Scientist: The target is a 3-oxoacyl-[acyl-carrier-protein] reductase domain protein from Staphylococcus.

Target sequence: MSKTAVVTGSAGGLGKGIAERLANDGFNVVIQDINGDVLLKTEEEFKGKGYNVVAFRSDVSVKKEQQELVRFAVAEFGQLDVFVNNAGVDAVSHF

Starting minibinder: MSKIFIVYIPEYNLLIIFPLPEDAEILENPKSFEEVKEYLKRVDPTKGNMFEAILEVQAEVKRRQ

Structure prediction before any mutation:
């Protein structure tokens, strides 16, 4: 059974790179971001490359939406093996 | 830019990876997931809350099976 990963904040930047590498290594990958438009473009790009990727748009600052993301990943792929908790309160975004 | 904090949860065979700010305090040899949760909430509250959500949902899923 293929392994499953979630990468938060993965519509672009470091998170996108991590998600792509996991997908290329054969993981099922849930990509997540608050920016739905960019997230859908990334999902389309990854699916075009043959990766088994699904998008889940959510706001990781909202507890209920954090739970929904985890439930979605388990429901979509039946298991969760790696969670890359990349998104968060990021002081670097102000520098 | 990047310290990486890694937690393995044997009960769920789950690896959780937390990219953290370069200036983040380092937690060494935690003795419980409560200590990890408190540390993460201090360093990056969003990541700490997500860690809690992961544990809650995984426990919920396991109870259904």
């Amino acid at each position: 059974m293929s392994k499953t990963a979630v990468v938060t904040g993965s519509a672009g930047g470091l998170g996108k790179g991590i998600a792509e590498r996991l997908a290329n290594d054969g993981f099922n990958v849930v990509i997540q971001d608050i920016n739905g438009d960019v997230l859908l473009k990334t999902e389309e790009e990854f699916k075009g490359k043959g990766y088994n990727v699904v998008a889940f748009r959510s706001d990781v600052s909202v507890k209920k939406e954090q739970q929904e993301l985890v439930r979605f990943a388990v429901a979509e792929f039946g298991q969760l093996d790696v969670f890359v908790n990349n998104a968060g309160v990021d002081a670097v975004s102000h520098f | 830019m990047s310290k990486i904090f890694i937690v393995y949860i044997p009960e769920y065979n789950l690896l959780i990876i937390f990219p953290l700010p370069e200036d983040a305090e380092i937690l060494e040899n935690p003795k419980s997931f409560e200590e990890v949760k408190e540390y993460l909430k201090r360093v990056d509250p969003t990541k700490g809350n997500m860690f809690e959500a992961i544990l809650e949902v995984q426990a919920e899923v396991k109870r259904r099976q």

Colleague: All structures and binding outcomes here are computed predictions, not measurements.

Scientist: Is the binder mutant Phe51Leu stronger or weaker than our reference, the starting design?

Colleague: Neither; it is predicted to be about on par. Phe51, in the binder's second helix, only grazes target Asn85, and leucine makes no lasting contact, so little seems at stake. The reference stays.

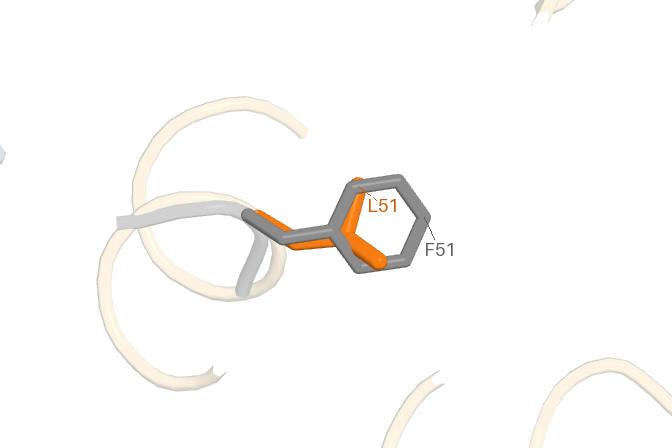
Phe51Leu, with the old side chain gray and the new one orange; target residues, blue in close-ups, are too distant to appear here. Here and below, any dashes link polar atoms that lie close in one sampled model; the discussion ignores those that don't recur across predictions.

Scientist: Could Thr46Gly give the binder a tighter hold?

Colleague: No, the modelled hold stays similar, and we keep threonine. It rests against target Val60 and makes a backbone hydrogen bond to Gln66. Glycine merely brushes Gln66, suggesting those contacts are dispensable.

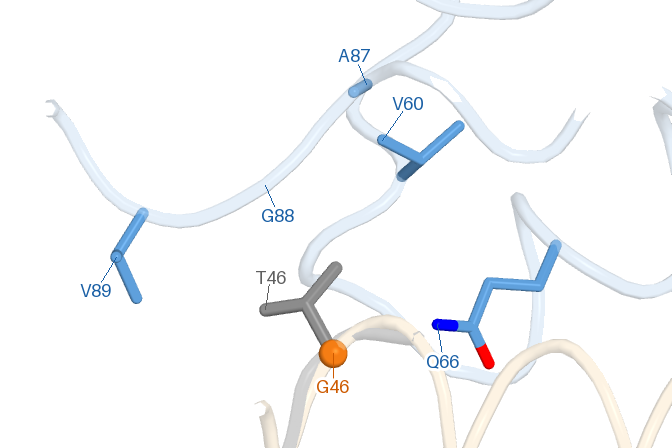
Thr46Gly with target Val60, Gln66 and Ala87 to Val89.

Scientist: Tell me whether Ile16Arg leaves binding better or worse.

Colleague: Far worse, by prediction. Ile16, on the binder's second strand, lies against target Phe83. With arginine, the binder cannot be placed reliably. A long, charged side chain probably suits that aromatic surface poorly.

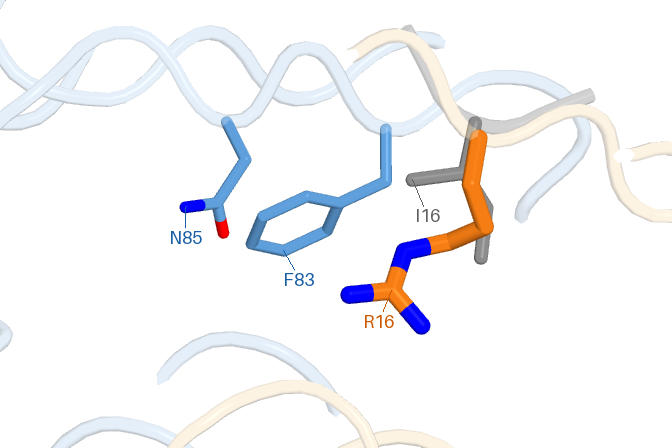
Ile16Arg with target Phe83 and Asn85.

Scientist: If the reference acquires Asp44Ile and Gly48Ala, which way does binding move?

Colleague: Upward, the predictions say, making this the new reference. Loop residue Asp44 skims target Gly88 and Val89, whereas isoleucine has no stable contact, nor does either residue at position 48. Binder Thr46 also loses its packing against target Val60. The contacts don't explain the gain. Alanine may steady the second helix, but neither swap can be credited alone.

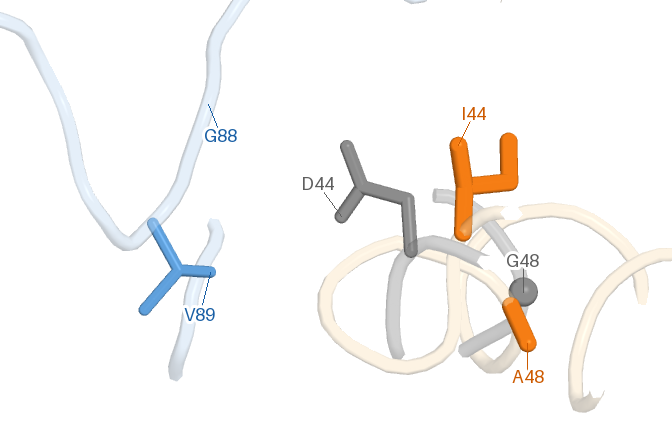
Asp44Ile and Gly48Ala with target Gly88 and Val89.

Scientist: Are Asn13Thr and Ile54Thr together harmful or helpful to the complex?

Colleague: Very harmful, as modelled. Position 13 stays marginal, near target Leu80 and Asp81. Thr54 keeps isoleucine's contact with target Phe83 and adds Val70, while binder Pro19 gains target Val84. However, binder Ile16 and Met50 both lose Phe83. A polar hydroxyl may unsettle this hydrophobic cluster, though the swaps aren't separated.

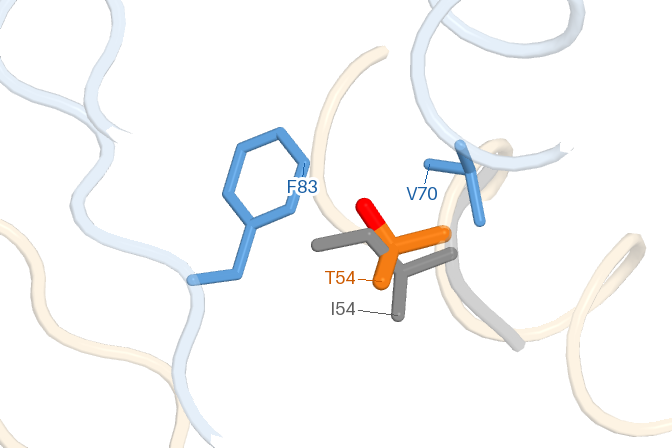
Ile54Thr with target Val70 and Phe83.

Scientist: Is the Val57Tyr mutant a stronger or weaker binder than the reference?

Colleague: Much weaker in the prediction, with no trustworthy bound arrangement. Val57, in the second helix, nestles against Gln67, Val70 and Arg71 of a target helix. Tyrosine is probably too bulky to fit between the helices.

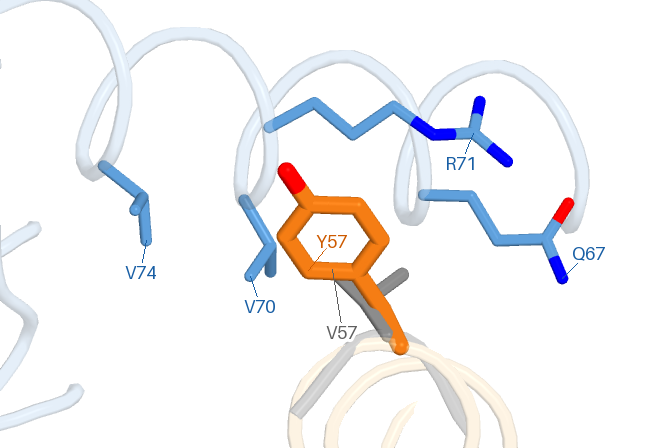
Val57Tyr with target Gln67, Val70, Arg71 and Val74.

Scientist: Could Asn49Ser tighten the hold?

Colleague: Yes, a tighter hold is predicted, and this becomes the reference. Asn49 hardly reaches target Gln66, whereas serine hydrogen-bonds to it. The shorter side chain seems to put its polar group at a more suitable distance.

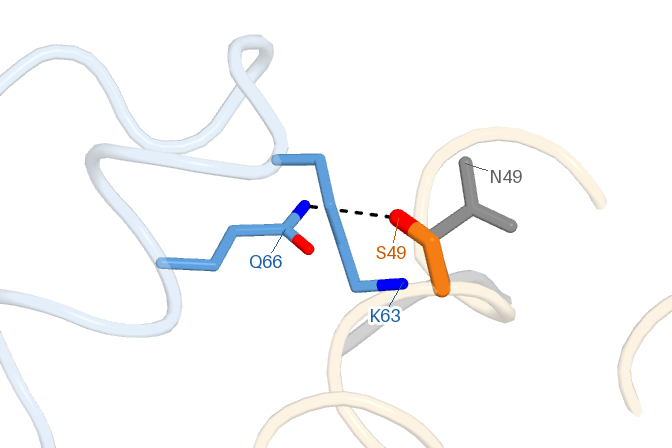
Asn49Ser with target Lys63 and Gln66.

Scientist: Tell me whether Lys47Ala makes binding better or worse.

Colleague: Better, as computed, so alanine joins the reference. Lys47 leans on target Asn85 and forms hydrogen bonds with Asn85 and Ala87, while alanine only grazes Asn85. Losing contacts doesn't explain a gain. Perhaps alanine favors the helix or avoids the cost of pinning down a flexible, charged side chain.

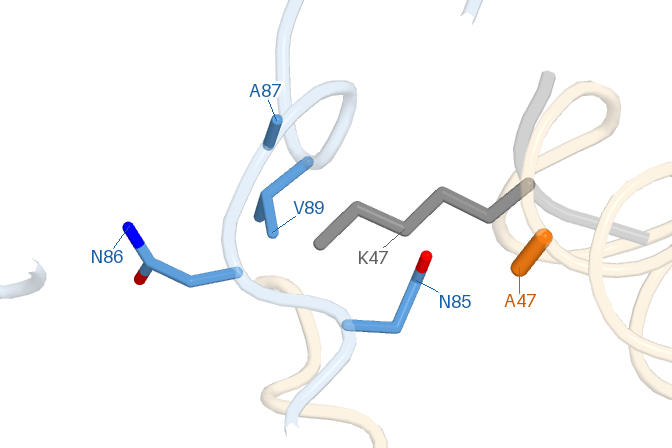
Lys47Ala with target Asn85, Asn86, Ala87 and Val89.

Scientist: Suppose the reference acquires Ser49Tyr. Where does binding go?

Colleague: Sharply downward, by prediction. The hydrogen bond to target Gln66 gives way to glancing contacts with Ser61, Lys63 and Gln66. Binder Met50 also loses target Val60, and binder Ala53 loses target Lys63. The large ring may wedge the surfaces apart, consistent with small serine faring best here.

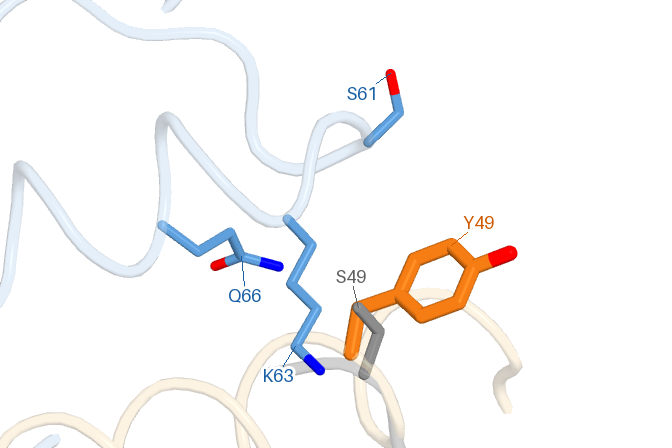
Ser49Tyr with target Ser61, Lys63 and Gln66.

Scientist: Is Pro19Glu with Ala47Asn harmful or helpful?

Colleague: It is predicted to be very harmful. At strand position 19, packing against target Asn85 and Asn86 is replaced by a backbone hydrogen bond with Asn85. Binder Asn47 also hydrogen-bonds to Asn85, which alanine only brushes. These bonds may not repay the cost of stripping water from polar groups, but either swap could be responsible.

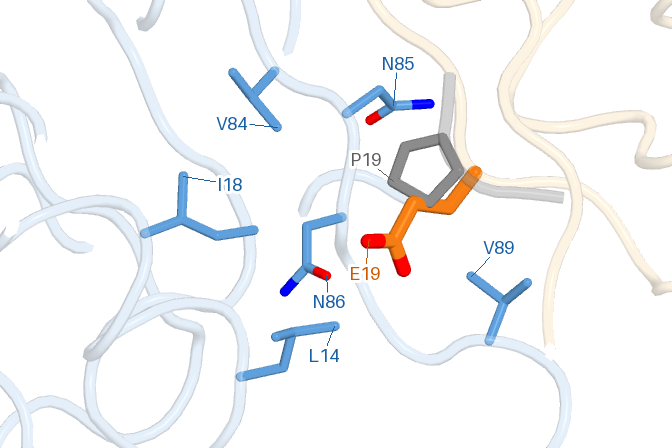
Pro19Glu with target Leu14, Ile18 and Val84 to Asn86.

Scientist: Is the Met50Phe mutant stronger or weaker?

Colleague: Far weaker, as modelled. Met50, in the second helix, fits against target Val60, Gln66 and Phe83. Phenylalanine keeps these and adds Thr8 and Leu69, so contacts alone don't explain the drop. A rigid ring may strain a space that flexible methionine fills comfortably.

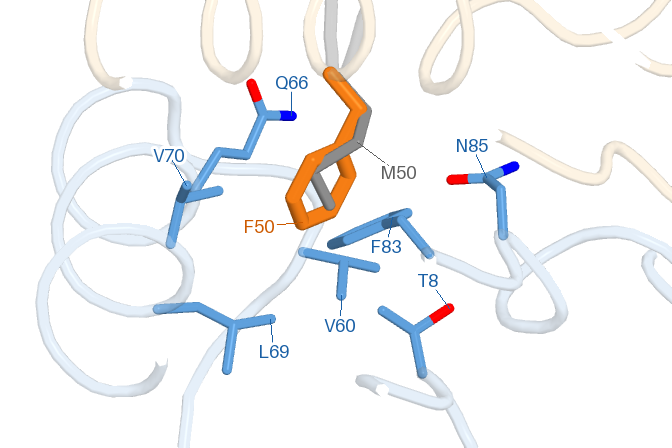
Met50Phe with target Thr8, Val60, Gln66, Leu69 and Phe83.

Scientist: Could Ile17Lys plus Ile54Val give a tighter hold?

Colleague: No, a looser hold is expected, although the contacts look unchanged. Position 17 retains its backbone bonds to target Phe83 and Asn85 and its packing against Val84, and position 54 still meets Phe83. Charge beside a nonpolar residue could be costly, as could valine's smaller volume; the pair leaves that open.

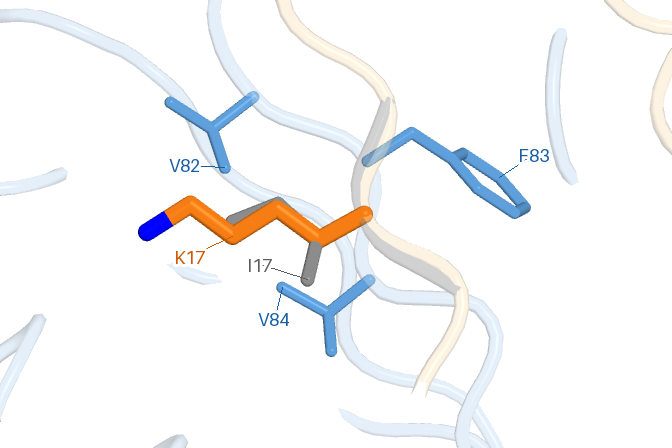
Ile17Lys with target Val82, Phe83 and Val84.

Scientist: Tell me whether Leu14Arg leaves binding better or worse.

Colleague: Far worse in the prediction, which finds no dependable way to seat the binder. Its Leu14 lies across target Leu80, Asp81 and Val82. Despite the nearby acid, this patch seems to need leucine's hydrophobic shape more than a positive charge.

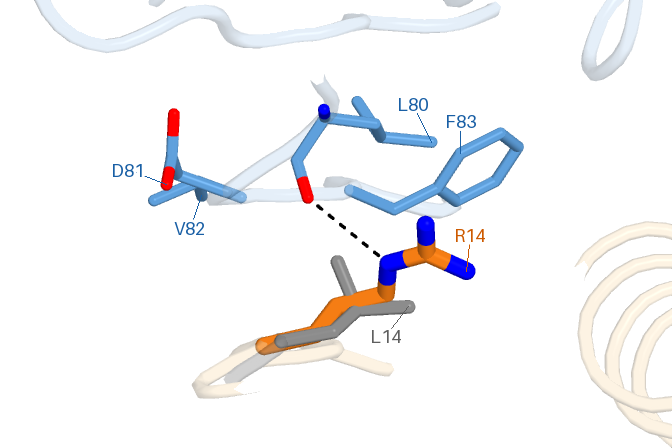
Binder Leu14Arg with target Leu80 to Phe83.

Scientist: If the reference takes on Leu14Val and Ala53Asp, which way does binding move?

Colleague: Steeply downward, as computed. Valine keeps target Leu80 and Asp81 but loses Val82. Ala53 sits against target Lys63, Gln66 and Gln67; aspartate forms a salt bridge with the lysine and hydrogen bonds with the glutamines, while binder Glu52 loses its own bridge to Lys63. Reduced strand packing or a crowded charge could each be responsible.

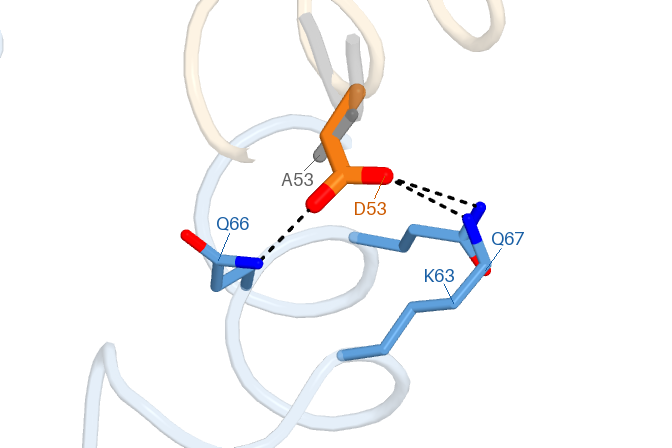
Ala53Asp with target Lys63, Gln66 and Gln67.

Scientist: Are Pro19Ile and Phe33Asn harmful or helpful?

Colleague: Helpful, by prediction, and both enter the reference. Pro19 touches target Asn85 and Asn86; isoleucine packs against Val84 and Asn86 and bonds backbone to backbone with Asn85. Binder Ile16 loses target Phe83, and position 33, in the first helix, has no lasting contact either way. Isoleucine supplies the backbone NH that proline lacks, without glutamate's charge. That is a plausible benefit, though Phe33Asn may contribute.

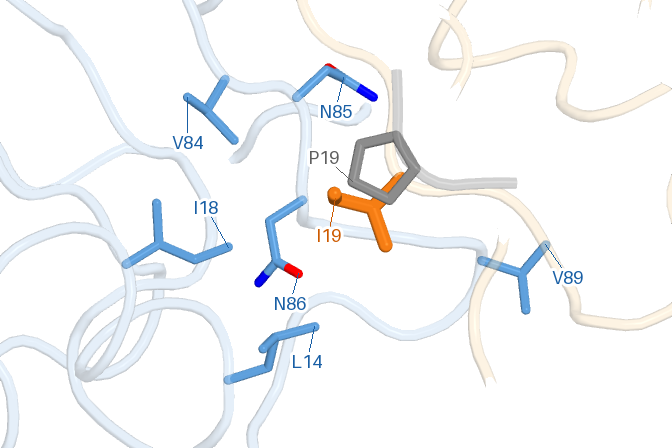
Pro19Ile with target Leu14, Ile18 and Val84 to Asn86.

Scientist: Is the Asp23Gly mutant stronger or weaker than the reference?

Colleague: Neither; predicted binding is about level, so aspartate stays. Neither residue engages the target from this loop. Binder Ile16 regains target Phe83 without evident benefit.

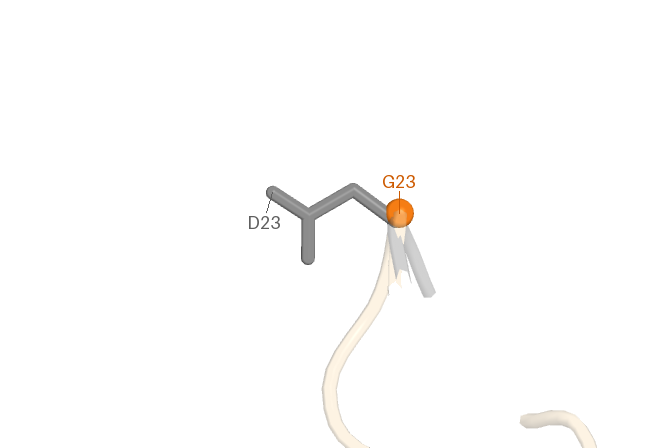
Asp23Gly, with no target residue near enough to draw.

Scientist: Could Leu15Arg with Gln58Met tighten the hold?

Colleague: No, the modelled hold is similar, and the reference stands. Arginine preserves leucine's backbone bonds to target Asp81 and Phe83, so the side chain probably matters little there. Gln58 skims target Val74 and Leu80, while methionine settles against Leu80, with no net gain for the pair.

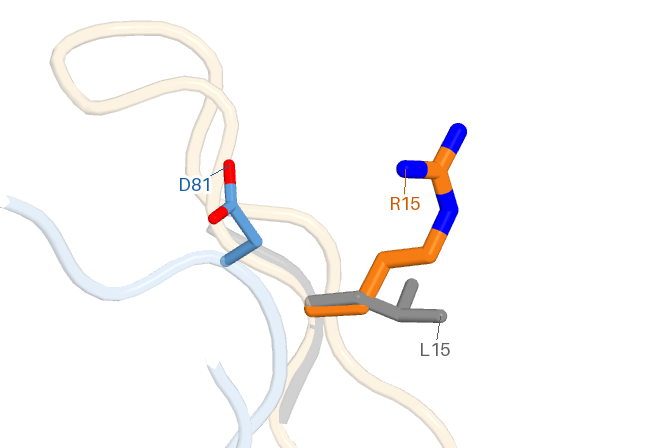
Leu15Arg with target Asp81.

Scientist: Tell me whether Leu14Gly with Glu56Asn binds better or worse.

Colleague: Worse, by prediction. Glycine gives up packing against target Leu80 to Val82, merely brushing Asp81. Asparagine loses glutamate's salt bridge to target Lys63 and hydrogen bond to Gln67, and binder Glu52 and Ala53 also lose Lys63. New hydrogen bonds from binder Met50 to target Gln66 and binder Gln58 to target Leu80 apparently don't compensate. Both swaps may contribute.

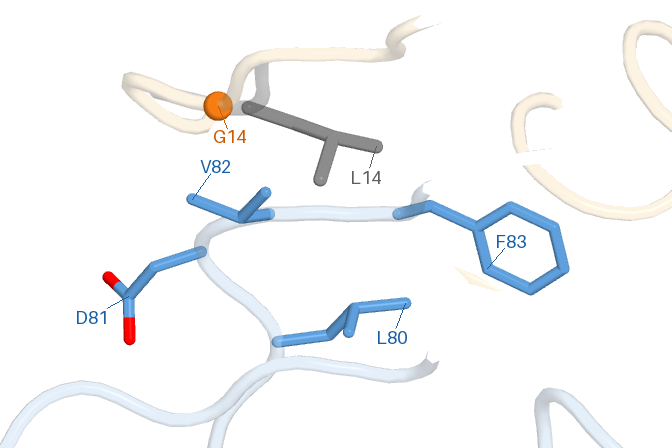
Binder Leu14Gly with target Leu80 to Phe83.

Scientist: Which design is best overall?

Colleague: The reference carrying Pro19Ile, Phe33Asn, Asp44Ile, Lys47Ala, Gly48Ala and Asn49Ser. It is predicted to bind far better than the start, with a confidently modelled interface.

Its sequence: MSKIFIVYIPEYNLLIIFILPEDAEILENPKSNEEVKEYLKRVIPTAASMFEAILEVQAEVKRRQ

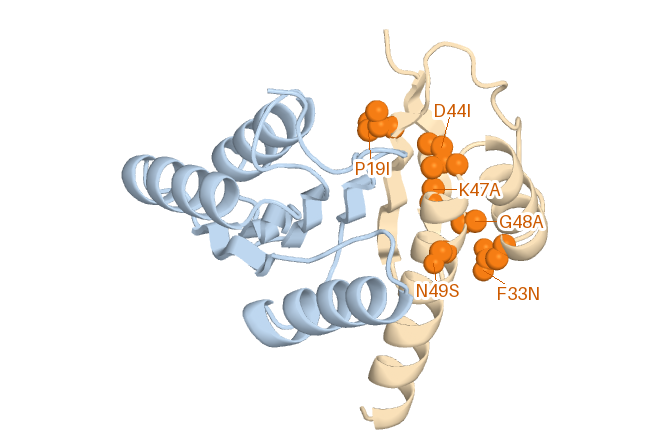
The final complex, with the target pale blue, the binder pale orange and side chains that differ from the start as orange spheres.

Scientist: What does this target want from a binder?

Colleague: The predictions favor a strand and a helix working together. The strand pairs with target Asp81, Phe83 and Asn85 through the backbone of binder positions 15, 17 and 19. Leucine is favored at 14 and isoleucine at 16, and probably at 17 and 19, where the evidence comes from paired swaps. Position 15 appears to tolerate charge.

On the helix, they favor flexible Met50 and hydrophobic Ile54 against target Phe83, with compact Val57 and Val61 against target Val70 and Val74, respectively. Small residues suit binder positions 47, 49 and probably 53, with Ser49 bonding to target Gln66. Binder Glu52 and Glu56 form salt bridges with target Lys63, as binder Glu60 does with target Arg71, though no swap tests those bridges alone.

They disfavor aromatic rings at binder positions 49, 50 and 57, and arginine at 14 or 16. Several mutants gain contacts yet lose predicted affinity, so suitable size and polarity look like better guides than added contacts.